# Minibinder mutations against a Bacillota reactive intermediate/imine deaminase

The target is a reactive intermediate/imine deaminase from Bacillota.

Target sequence: MKFLHSDKAPAAIGPYSQATSANKTIYVSGQLPIVDGELQTDIRKATKASLDNILHIIESEGGKVENIARVGVFMQDLSQFSDMNEVYAEFFGDHKPARSAVQVAALPKGAIIEIEAIAELD

Starting binder sequence: SRLRRLVERRQERFYKRWRRVFGPLQEFVQKYPNSPEAKRVIAIQERLQDIKGRANKAFDARLEALQ

Backbone model:
């Protein structure tokens, strides 16, 4: 089992890693919508930021967006689902990972979205 | 371009130095998450993350200007 790190995504702070990999499967920790040190508070920008962070981590192991098999979306407010979903659809294009999307009581740092993923390398 | 490669090399050197400071702190927090020192170490890690964020912003701006 490998513990993964991308300099382009927010570092893990605490008893966990940005991701782990085993047998060509990558398990990506939930990504807060932080880009260039700034927590994004607009749902469209936040969705893109969290997805971009996931992709940075996957790319550090030679993966690409088409390798993403499973996505978990955790939202502070599901009334923003359609706005999230438009950015999500644009990000994945014709690729359609398995997905959960749920509303949560709170997220770390007061974030409005957190996204996790599982990828399978070729 | 040569100028773009110079910026990218600087960025890589920054990340390497940053990891050399951040890494041992993360090892400490992973090994001793409930120690009284862990709170202080996490605060230092948060400041290091902010430093990286500001550096990323500066590097991204320079690379964008070279497109």
């Amino acid at each position: 089992m490998k513990f993964l790190h991308s300099d382009k995504a927010p570092a893990a702070i605490g008893p966990y890693s940005q991701a782990t990999s085993a047998n060509k499967t990558i398990y990506v920790s939930g990504q807060l919508p932080i880009v260039d040190g700034e927590l994004q508070t607009d749902i469209r920008k936040a969705t893109k930021a969290s997805l971009d962070n996931i992709l940075h981590i996957i790319e550090s192991e030679g993966g690409k967006v088409e390798n993403i098999a499973r996505v978990g979306v955790f939202m502070q407010d599901l009334s923003q689902f359609s706005d999230m979903n438009e950015v999500y659809a644009e990000f994945f294009g014709d690729h359609k990972p398995a997905r959960s999307a749920v509303q949560v009581a709170a997220l770390p740092k007061g974030a409005i979205i957190e996204i996790e993923a599982i990828a399978e390398l070729d | 371009s040569r100028l773009r490669r110079l910026v990218e090399r600087r960025q890589e050197r920054f990340y390497k130095r940053w990891r050399r400071v951040f890494g041992p702190l993360q090892e400490f927090v992973q090994k001793y998450p409930n120690s009284p020192e862990a709170k202080r170490v996490i605060a230092i890690q948060e400041r290091l993350q902010d430093i990286k964020g500001r550096a990323n912003k500066a590097f991204d701006a320079r690379l964008e200007a070279l497109q």

All complexes described here are computer models, and every binding outcome is predicted from them rather than measured.

## 1. Gly23→Phe/Gln30→Thr

In the starting binder, the initial reference, Gly23 has no stable target contact, while Gln30 lies against target Pro15 and hydrogen-bonds to the Tyr16 backbone. The mutant is predicted to bind better and becomes the reference. Phe23 reaches target His5, whereas Thr30 only grazes Gly14 and Pro15. The added aromatic packing may outweigh the lost hydrogen bond, although neither mutation is tested alone.

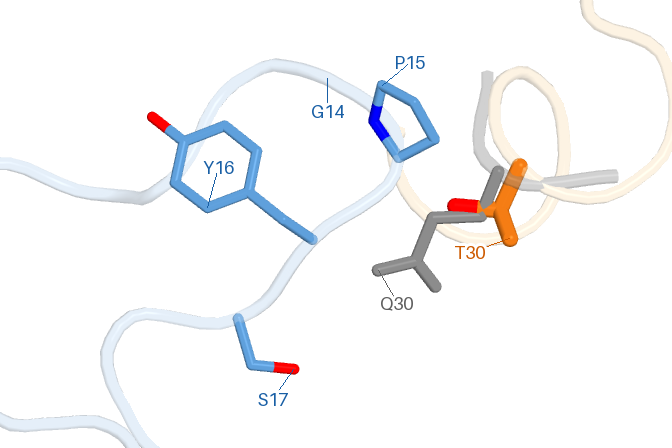
Gln30→Thr, with the old side chain gray, the new one orange, and target Gly14 through Ser17 blue. Each close-up shows one of several predicted models, with close polar atoms joined by dashes; the text goes by what most predictions agree on, which may be fewer bonds.

## 2. Gln45→Met/Gln49→Glu

Both glutamines, on binder helix 2, touch target Ile13; Gln49 also contacts Pro10 and Ala11 and hydrogen-bonds to the Ala11 backbone. This pair outperforms the reference in silico and is carried forward. The new residues preserve those contacts. Elsewhere, binder Trp18 and Ile42 engage target His5 and Ile13, respectively, while Glu46 loses its salt bridge to target Lys109. Methionine plausibly suits the nonpolar Ile13 better, but its contribution is not isolated.

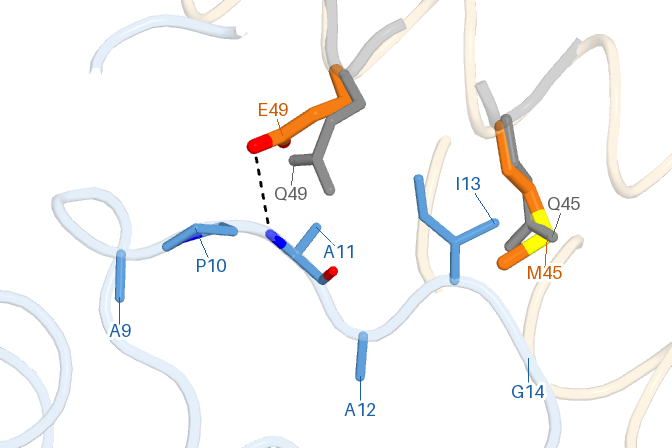
Gln49→Glu and Gln45→Met beside target Ala9 through Gly14.

## 3. Glu8→Leu/Tyr15→Phe/Phe23→Glu/Gly53→Ala

Binder Glu8 has no lasting target contact, Tyr15 meets target Asp7, Phe23 rests on His5, and Gly53 brushes Asp36. The combination is computed to be unfavorable. Leu8 remains uninvolved, Phe15 retains Asp7 and Ala53 settles against Asp36, but binder Glu23 and Trp18 both lack contact with His5. Lost aromatic packing around this histidine is a possible cause.

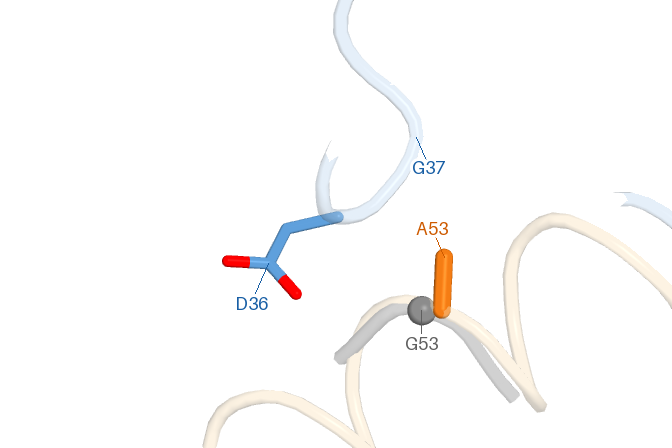
Gly53→Ala near target Asp36 and Gly37.

## 4. Tyr15→Arg/Phe22→Leu/Gln26→Ser/Lys57→Gln

In the reference, Tyr15 contacts target Asp7, Phe22 covers Ala11 and Ile13, Gln26 hydrogen-bonds to the Ala12 and Tyr16 backbone, and Lys57 skims Asp36. The mutant comes out far behind in the prediction. No reliable binding arrangement emerges, so new contacts cannot be assigned. Serine may be too short to reach the target backbone, and leucine may cover less nonpolar surface than phenylalanine.

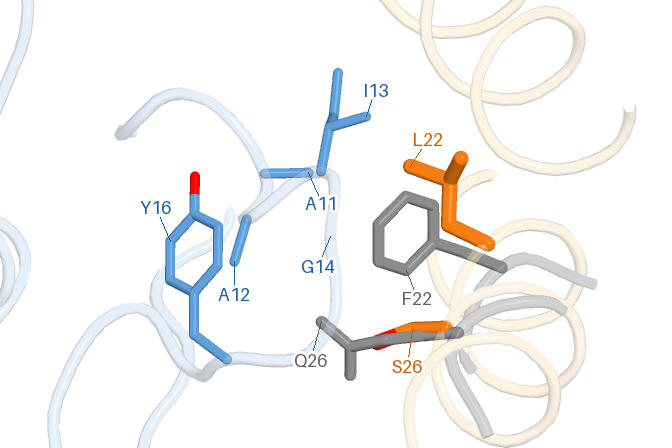
Gln26→Ser and Phe22→Leu with target Ala11 through Gly14 and Tyr16.

## 5. Trp18→Asn/Ile42→Gln

Binder Trp18 lies against target His5 and Ala11, and binder Ile42 against Ile13. Predicted binding is much worse, and the binder's placement becomes uncertain. Both mutations exchange hydrophobic side chains for polar amides, which probably weakens the packing that each helix offers the target loop.

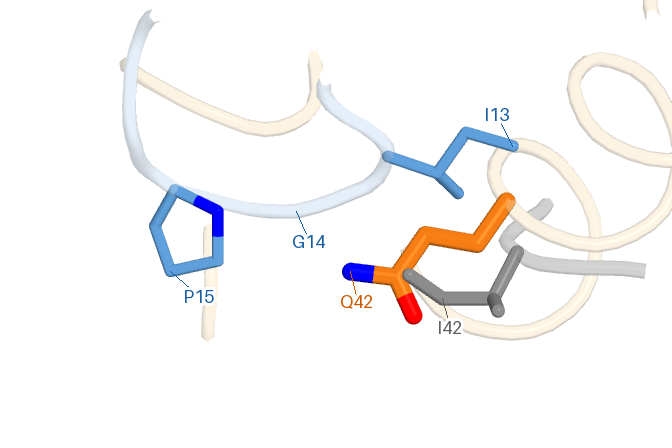
Ile42→Gln next to target Ile13, Gly14 and Pro15.

## 6. Glu46→Arg/Gly53→Lys

On binder helix 2, Glu46 contacts target Ile13, and Gly53 lightly touches Asp36. The mutant underperforms in silico. Lys53 now lies along target Asp36 and Gly37, while Arg46 keeps the Ile13 contact but brings a positive charge close to target Lys109. Repulsion there may cancel any benefit of the extra packing.

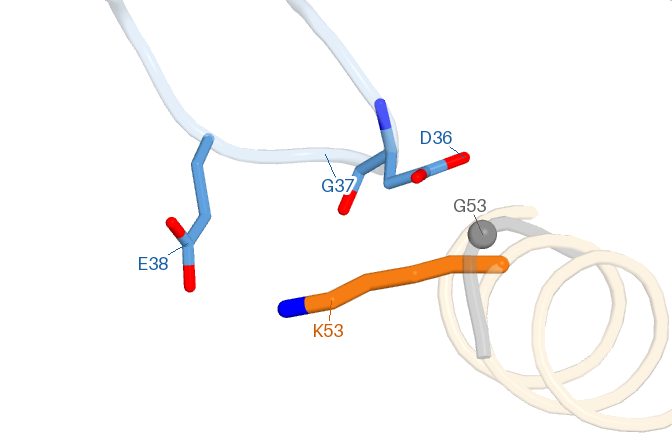
Gly53→Lys alongside target Asp36, Gly37 and Glu38.

## 7. Thr30→Gln/Lys52→Arg

In the reference, Thr30 rests on target Pro15, and Lys52 hydrogen-bonds to the backbone of Asp7 and Ala9. This mutant is predicted to bind worse. Both replacements keep those contacts, and Gln30 does not recover its original bond to Tyr16. Binder Trp18 and Ile42 disengage from target His5 and Ile13, respectively, but the mutated sites themselves offer no clear explanation.

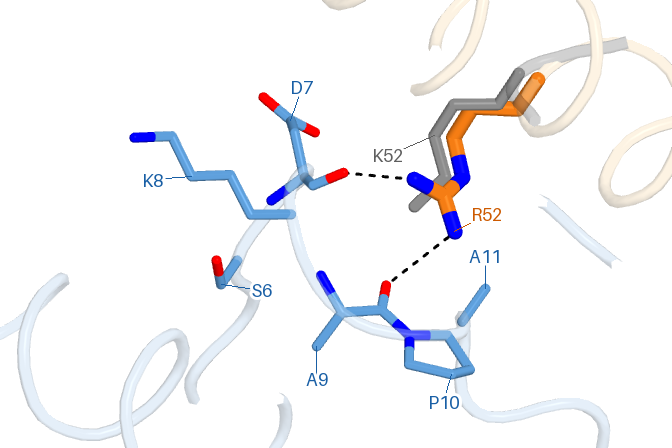
Lys52→Arg beside target Ser6 through Ala11.

## 8. Arg19→Lys/Lys52→Tyr

Binder Arg19 touches target His5 and forms a salt bridge with Asp7, while Lys52 bonds to the Asp7 and Ala9 backbone. The pair is computed to be strongly unfavorable, leaving no dependable model of the complex. Position 19 keeps its charge, so the likelier problem is tyrosine, whose bulky neutral ring poorly mimics a flexible cation reaching toward backbone carbonyls.

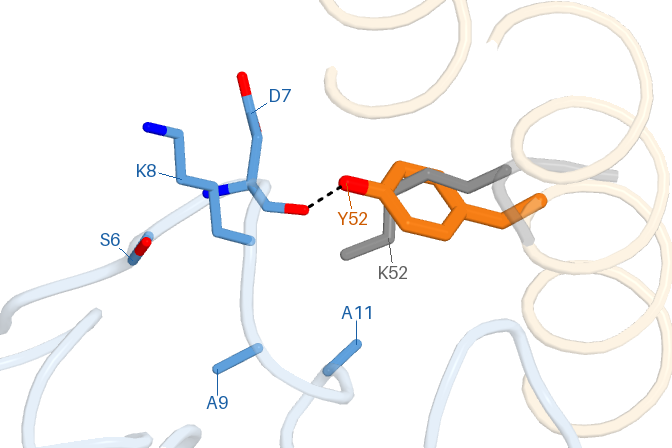
Lys52→Tyr with target Ser6 through Ala9 and Ala11.

## 9. Tyr15→Phe/Phe22→Asp/Gln26→Arg/Asn56→Ile

Binder Tyr15 meets target Asp7, Phe22 covers Ala11 and Ile13, Gln26 bonds to the Ala12 and Tyr16 backbone, and Asn56 grazes Asp7 and Asp36. In silico, the mutant underperforms by a wide margin, and its contacts are unresolved. Aspartate would place a charge against nonpolar side chains, and arginine may not fit where glutamine meets the backbone.

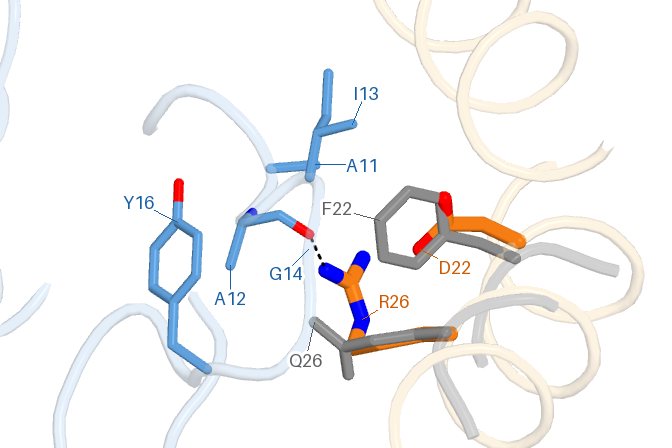
Gln26→Arg and Phe22→Asp near target Ala11 through Gly14 and Tyr16.

## 10. Arg19→Lys/Ile42→Ala

Binder Arg19 pairs with target Asp7 and touches His5; binder Ile42 contacts Ile13. The prediction puts this mutant behind the reference. Lys19 preserves both interactions, but Ala42 scarcely reaches Ile13, and binder Trp18 loses His5. Reduced packing may explain the decline, despite a restored salt bridge between binder Glu46 and target Lys109.

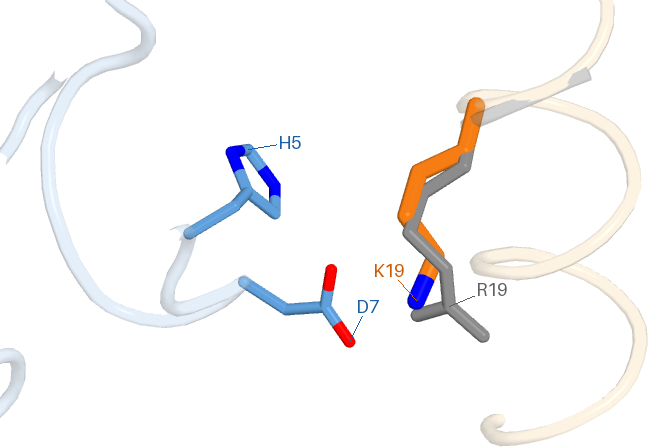
Arg19→Lys with target His5 and Asp7.

## 11. Tyr15→Leu/Trp18→Phe

On binder helix 1, Tyr15 contacts target Asp7, and Trp18 spans His5 and Ala11. The change is computed to be unfavorable. Leu15 still meets Asp7, and binder Phe22 gains target Ala12, but Phe18 contacts only Ala11. Its smaller ring seems unable to span the same surface as tryptophan.

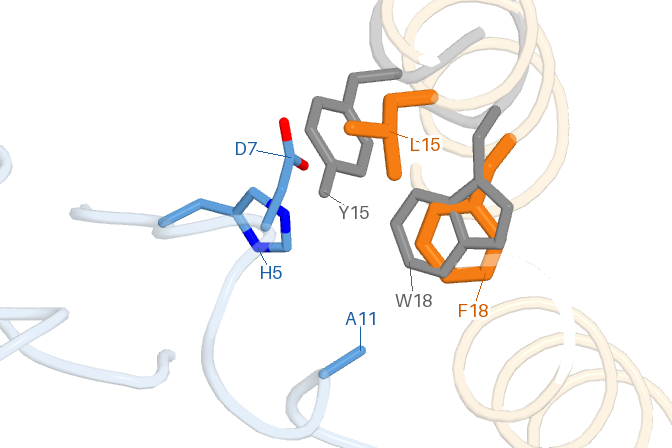
Trp18→Phe and Tyr15→Leu beside target His5, Asp7 and Ala11.

## 12. Tyr15→Ile/Ile42→Arg/Glu46→Asp/Gly53→Lys

In the reference, Tyr15 touches target Asp7, Ile42 and Glu46 flank Ile13, and Gly53 brushes Asp36. The mutant is predicted to bind far worse and cannot be placed with confidence. A long, charged residue at 42 and a shorter one at 46 could disrupt the surface that receives Ile13, though the other mutations may contribute.

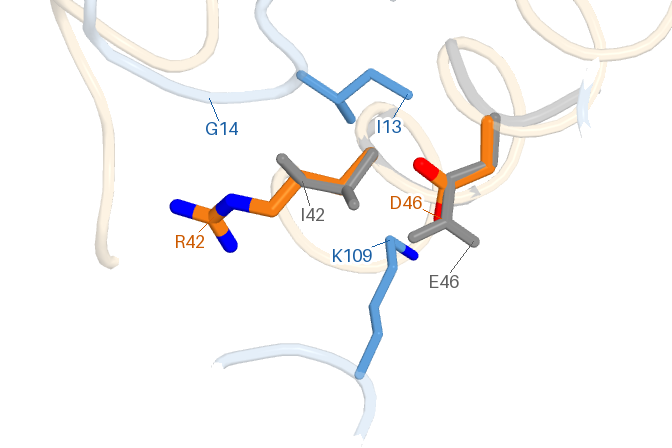
Ile42→Arg and Glu46→Asp superimposed on the reference pose, with target Ile13, Gly14 and Lys109.

## 13. Tyr15→Lys/Trp18→Gly/Arg19→Lys/Glu49→Met

Binder Tyr15, Trp18 and Arg19 together engage target His5, Asp7 and Ala11. Binder Glu49 contacts Pro10, Ala11 and Ile13 and bonds to the Ala11 backbone. This set comes out far behind in the prediction, without a trustworthy bound structure. Glycine removes the indole and may destabilize helix 1, while methionine cannot reproduce glutamate's hydrogen bonding.

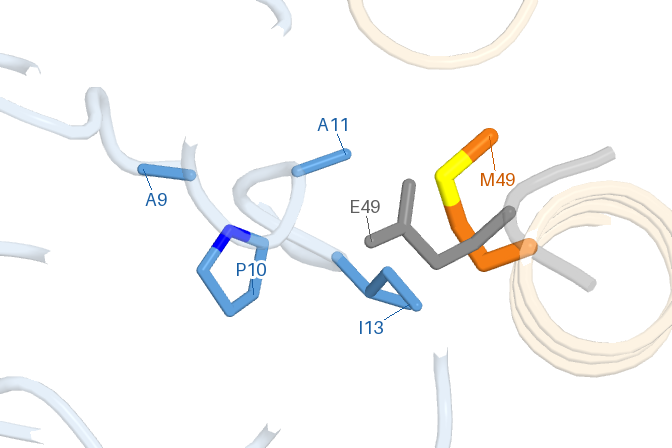
Glu49→Met near target Ala9, Pro10, Ala11 and Ile13.

## 14. Arg19→Thr/Phe23→Thr/Gln26→Tyr/Lys52→Val

Binder Arg19 and Phe23 contact target His5, with Arg19 also pairing with Asp7; Gln26 and Lys52 bond to the target loop's backbone. The computed effect is highly unfavorable, and the binding geometry is undetermined. Simultaneous loss of a salt bridge, aromatic packing and backbone hydrogen bonds is a plausible reason.

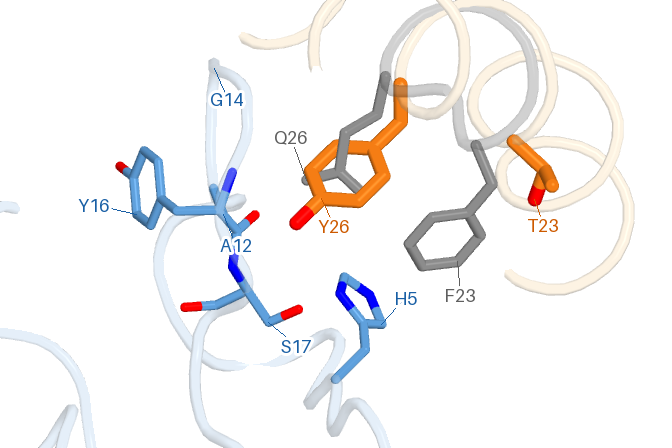
Gln26→Tyr and Phe23→Thr overlaid on the reference pose, with target His5, Ala12, Gly14, Tyr16 and Ser17.

## 15. Tyr15→Phe/Val29→Ile/Lys31→Arg/Lys52→Arg

Binder Tyr15 meets target Asp7, Val29 grazes Pro15, Lys31 has no persistent target contact, and Lys52 bonds to the Asp7 and Ala9 backbone. The mutant comes out ahead in the prediction and becomes the reference. Phe15 and Arg52 preserve their predecessors' contacts, Arg31 stays uninvolved, and Ile29 fits against target Gly14. Binder Glu12 is also no longer close to the like-charged Asp7. These changes may outweigh some lost packing at binder Ile42 and Glu49, but no single mutation can be credited.

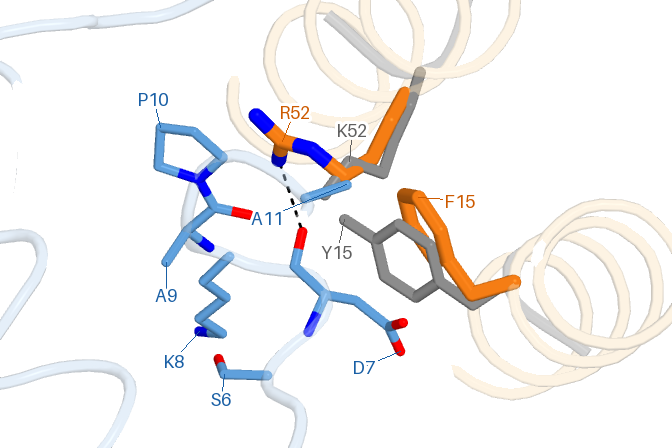
Lys52→Arg and Tyr15→Phe alongside target Ser6 through Ala11.

## 16. Phe15→Tyr/Phe22→Val/Arg52→Ser/Lys57→His

In the new reference, Phe15 contacts target Asp7, Phe22 covers Ala11 and Ile13, Arg52 bonds to the Asp7 and Ala9 backbone, and Lys57 rests on Asp36. The mutant underperforms severely in silico and yields no credible complex. Because earlier references accommodate Tyr15, the shortened side chains at 22 and 52 are likelier causes.

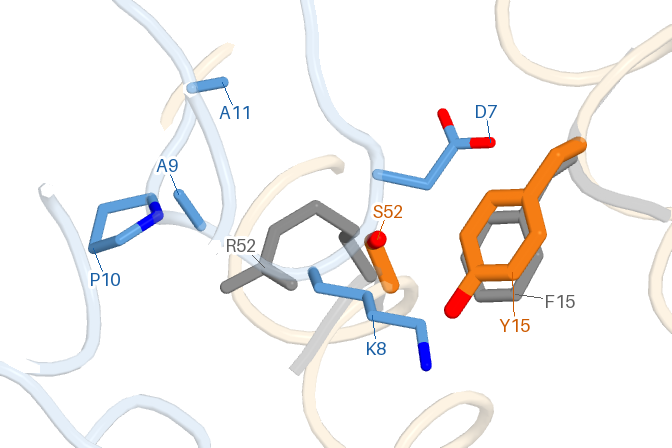
Arg52→Ser and Phe15→Tyr placed on the reference pose, with target Asp7 through Ala11.

## Final design and target preferences

Mutant 15 is the best design overall and is predicted to bind far better than the start. It carries Tyr15→Phe/Gly23→Phe/Val29→Ile/Gln30→Thr/Lys31→Arg/Gln45→Met/Gln49→Glu/Lys52→Arg.

Final binder sequence: SRLRRLVERRQERFFKRWRRVFFPLQEFITRYPNSPEAKRVIAIMERLEDIRGRANKAFDARLEALQ

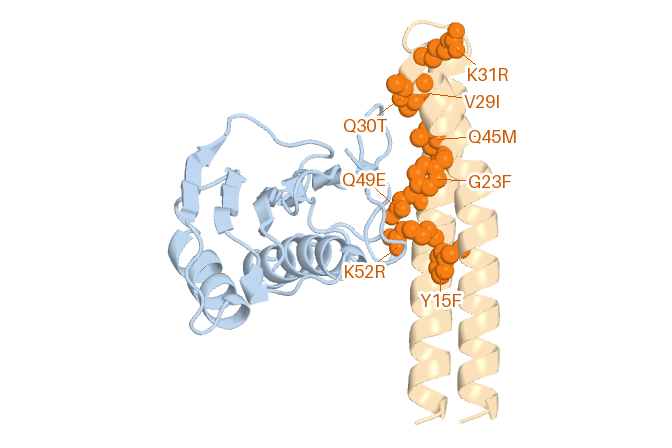
The final complex, with the target pale blue, the binder pale orange, and side chains that differ from the start as orange spheres.

The predictions favor a binder that combines nonpolar packing with backbone hydrogen bonds along the target loop from His5 to Tyr16. On helix 1, this means aromatic Trp18, Phe22 and Phe23 against target His5, Ala11 and Ile13, with an aromatic residue at 15 and positively charged Arg19 beside Asp7. Binder Ile29 and Thr30 suit target Gly14 and Pro15. On helix 2, the favored designs place hydrophobic residues at 42 and 45, along with Glu46, near target Ile13. Binder Gln26, Glu49 and a long cation at 52 supply the backbone hydrogen bonds.

Because mutations are tested in groups, these positional preferences remain inferences. The predictions disfavor combinations that shrink or add polarity to binder positions 18, 22, 23 or 42, put a positive charge at 46 near target Lys109, or disrupt the backbone bonding at 26, 49 or 52.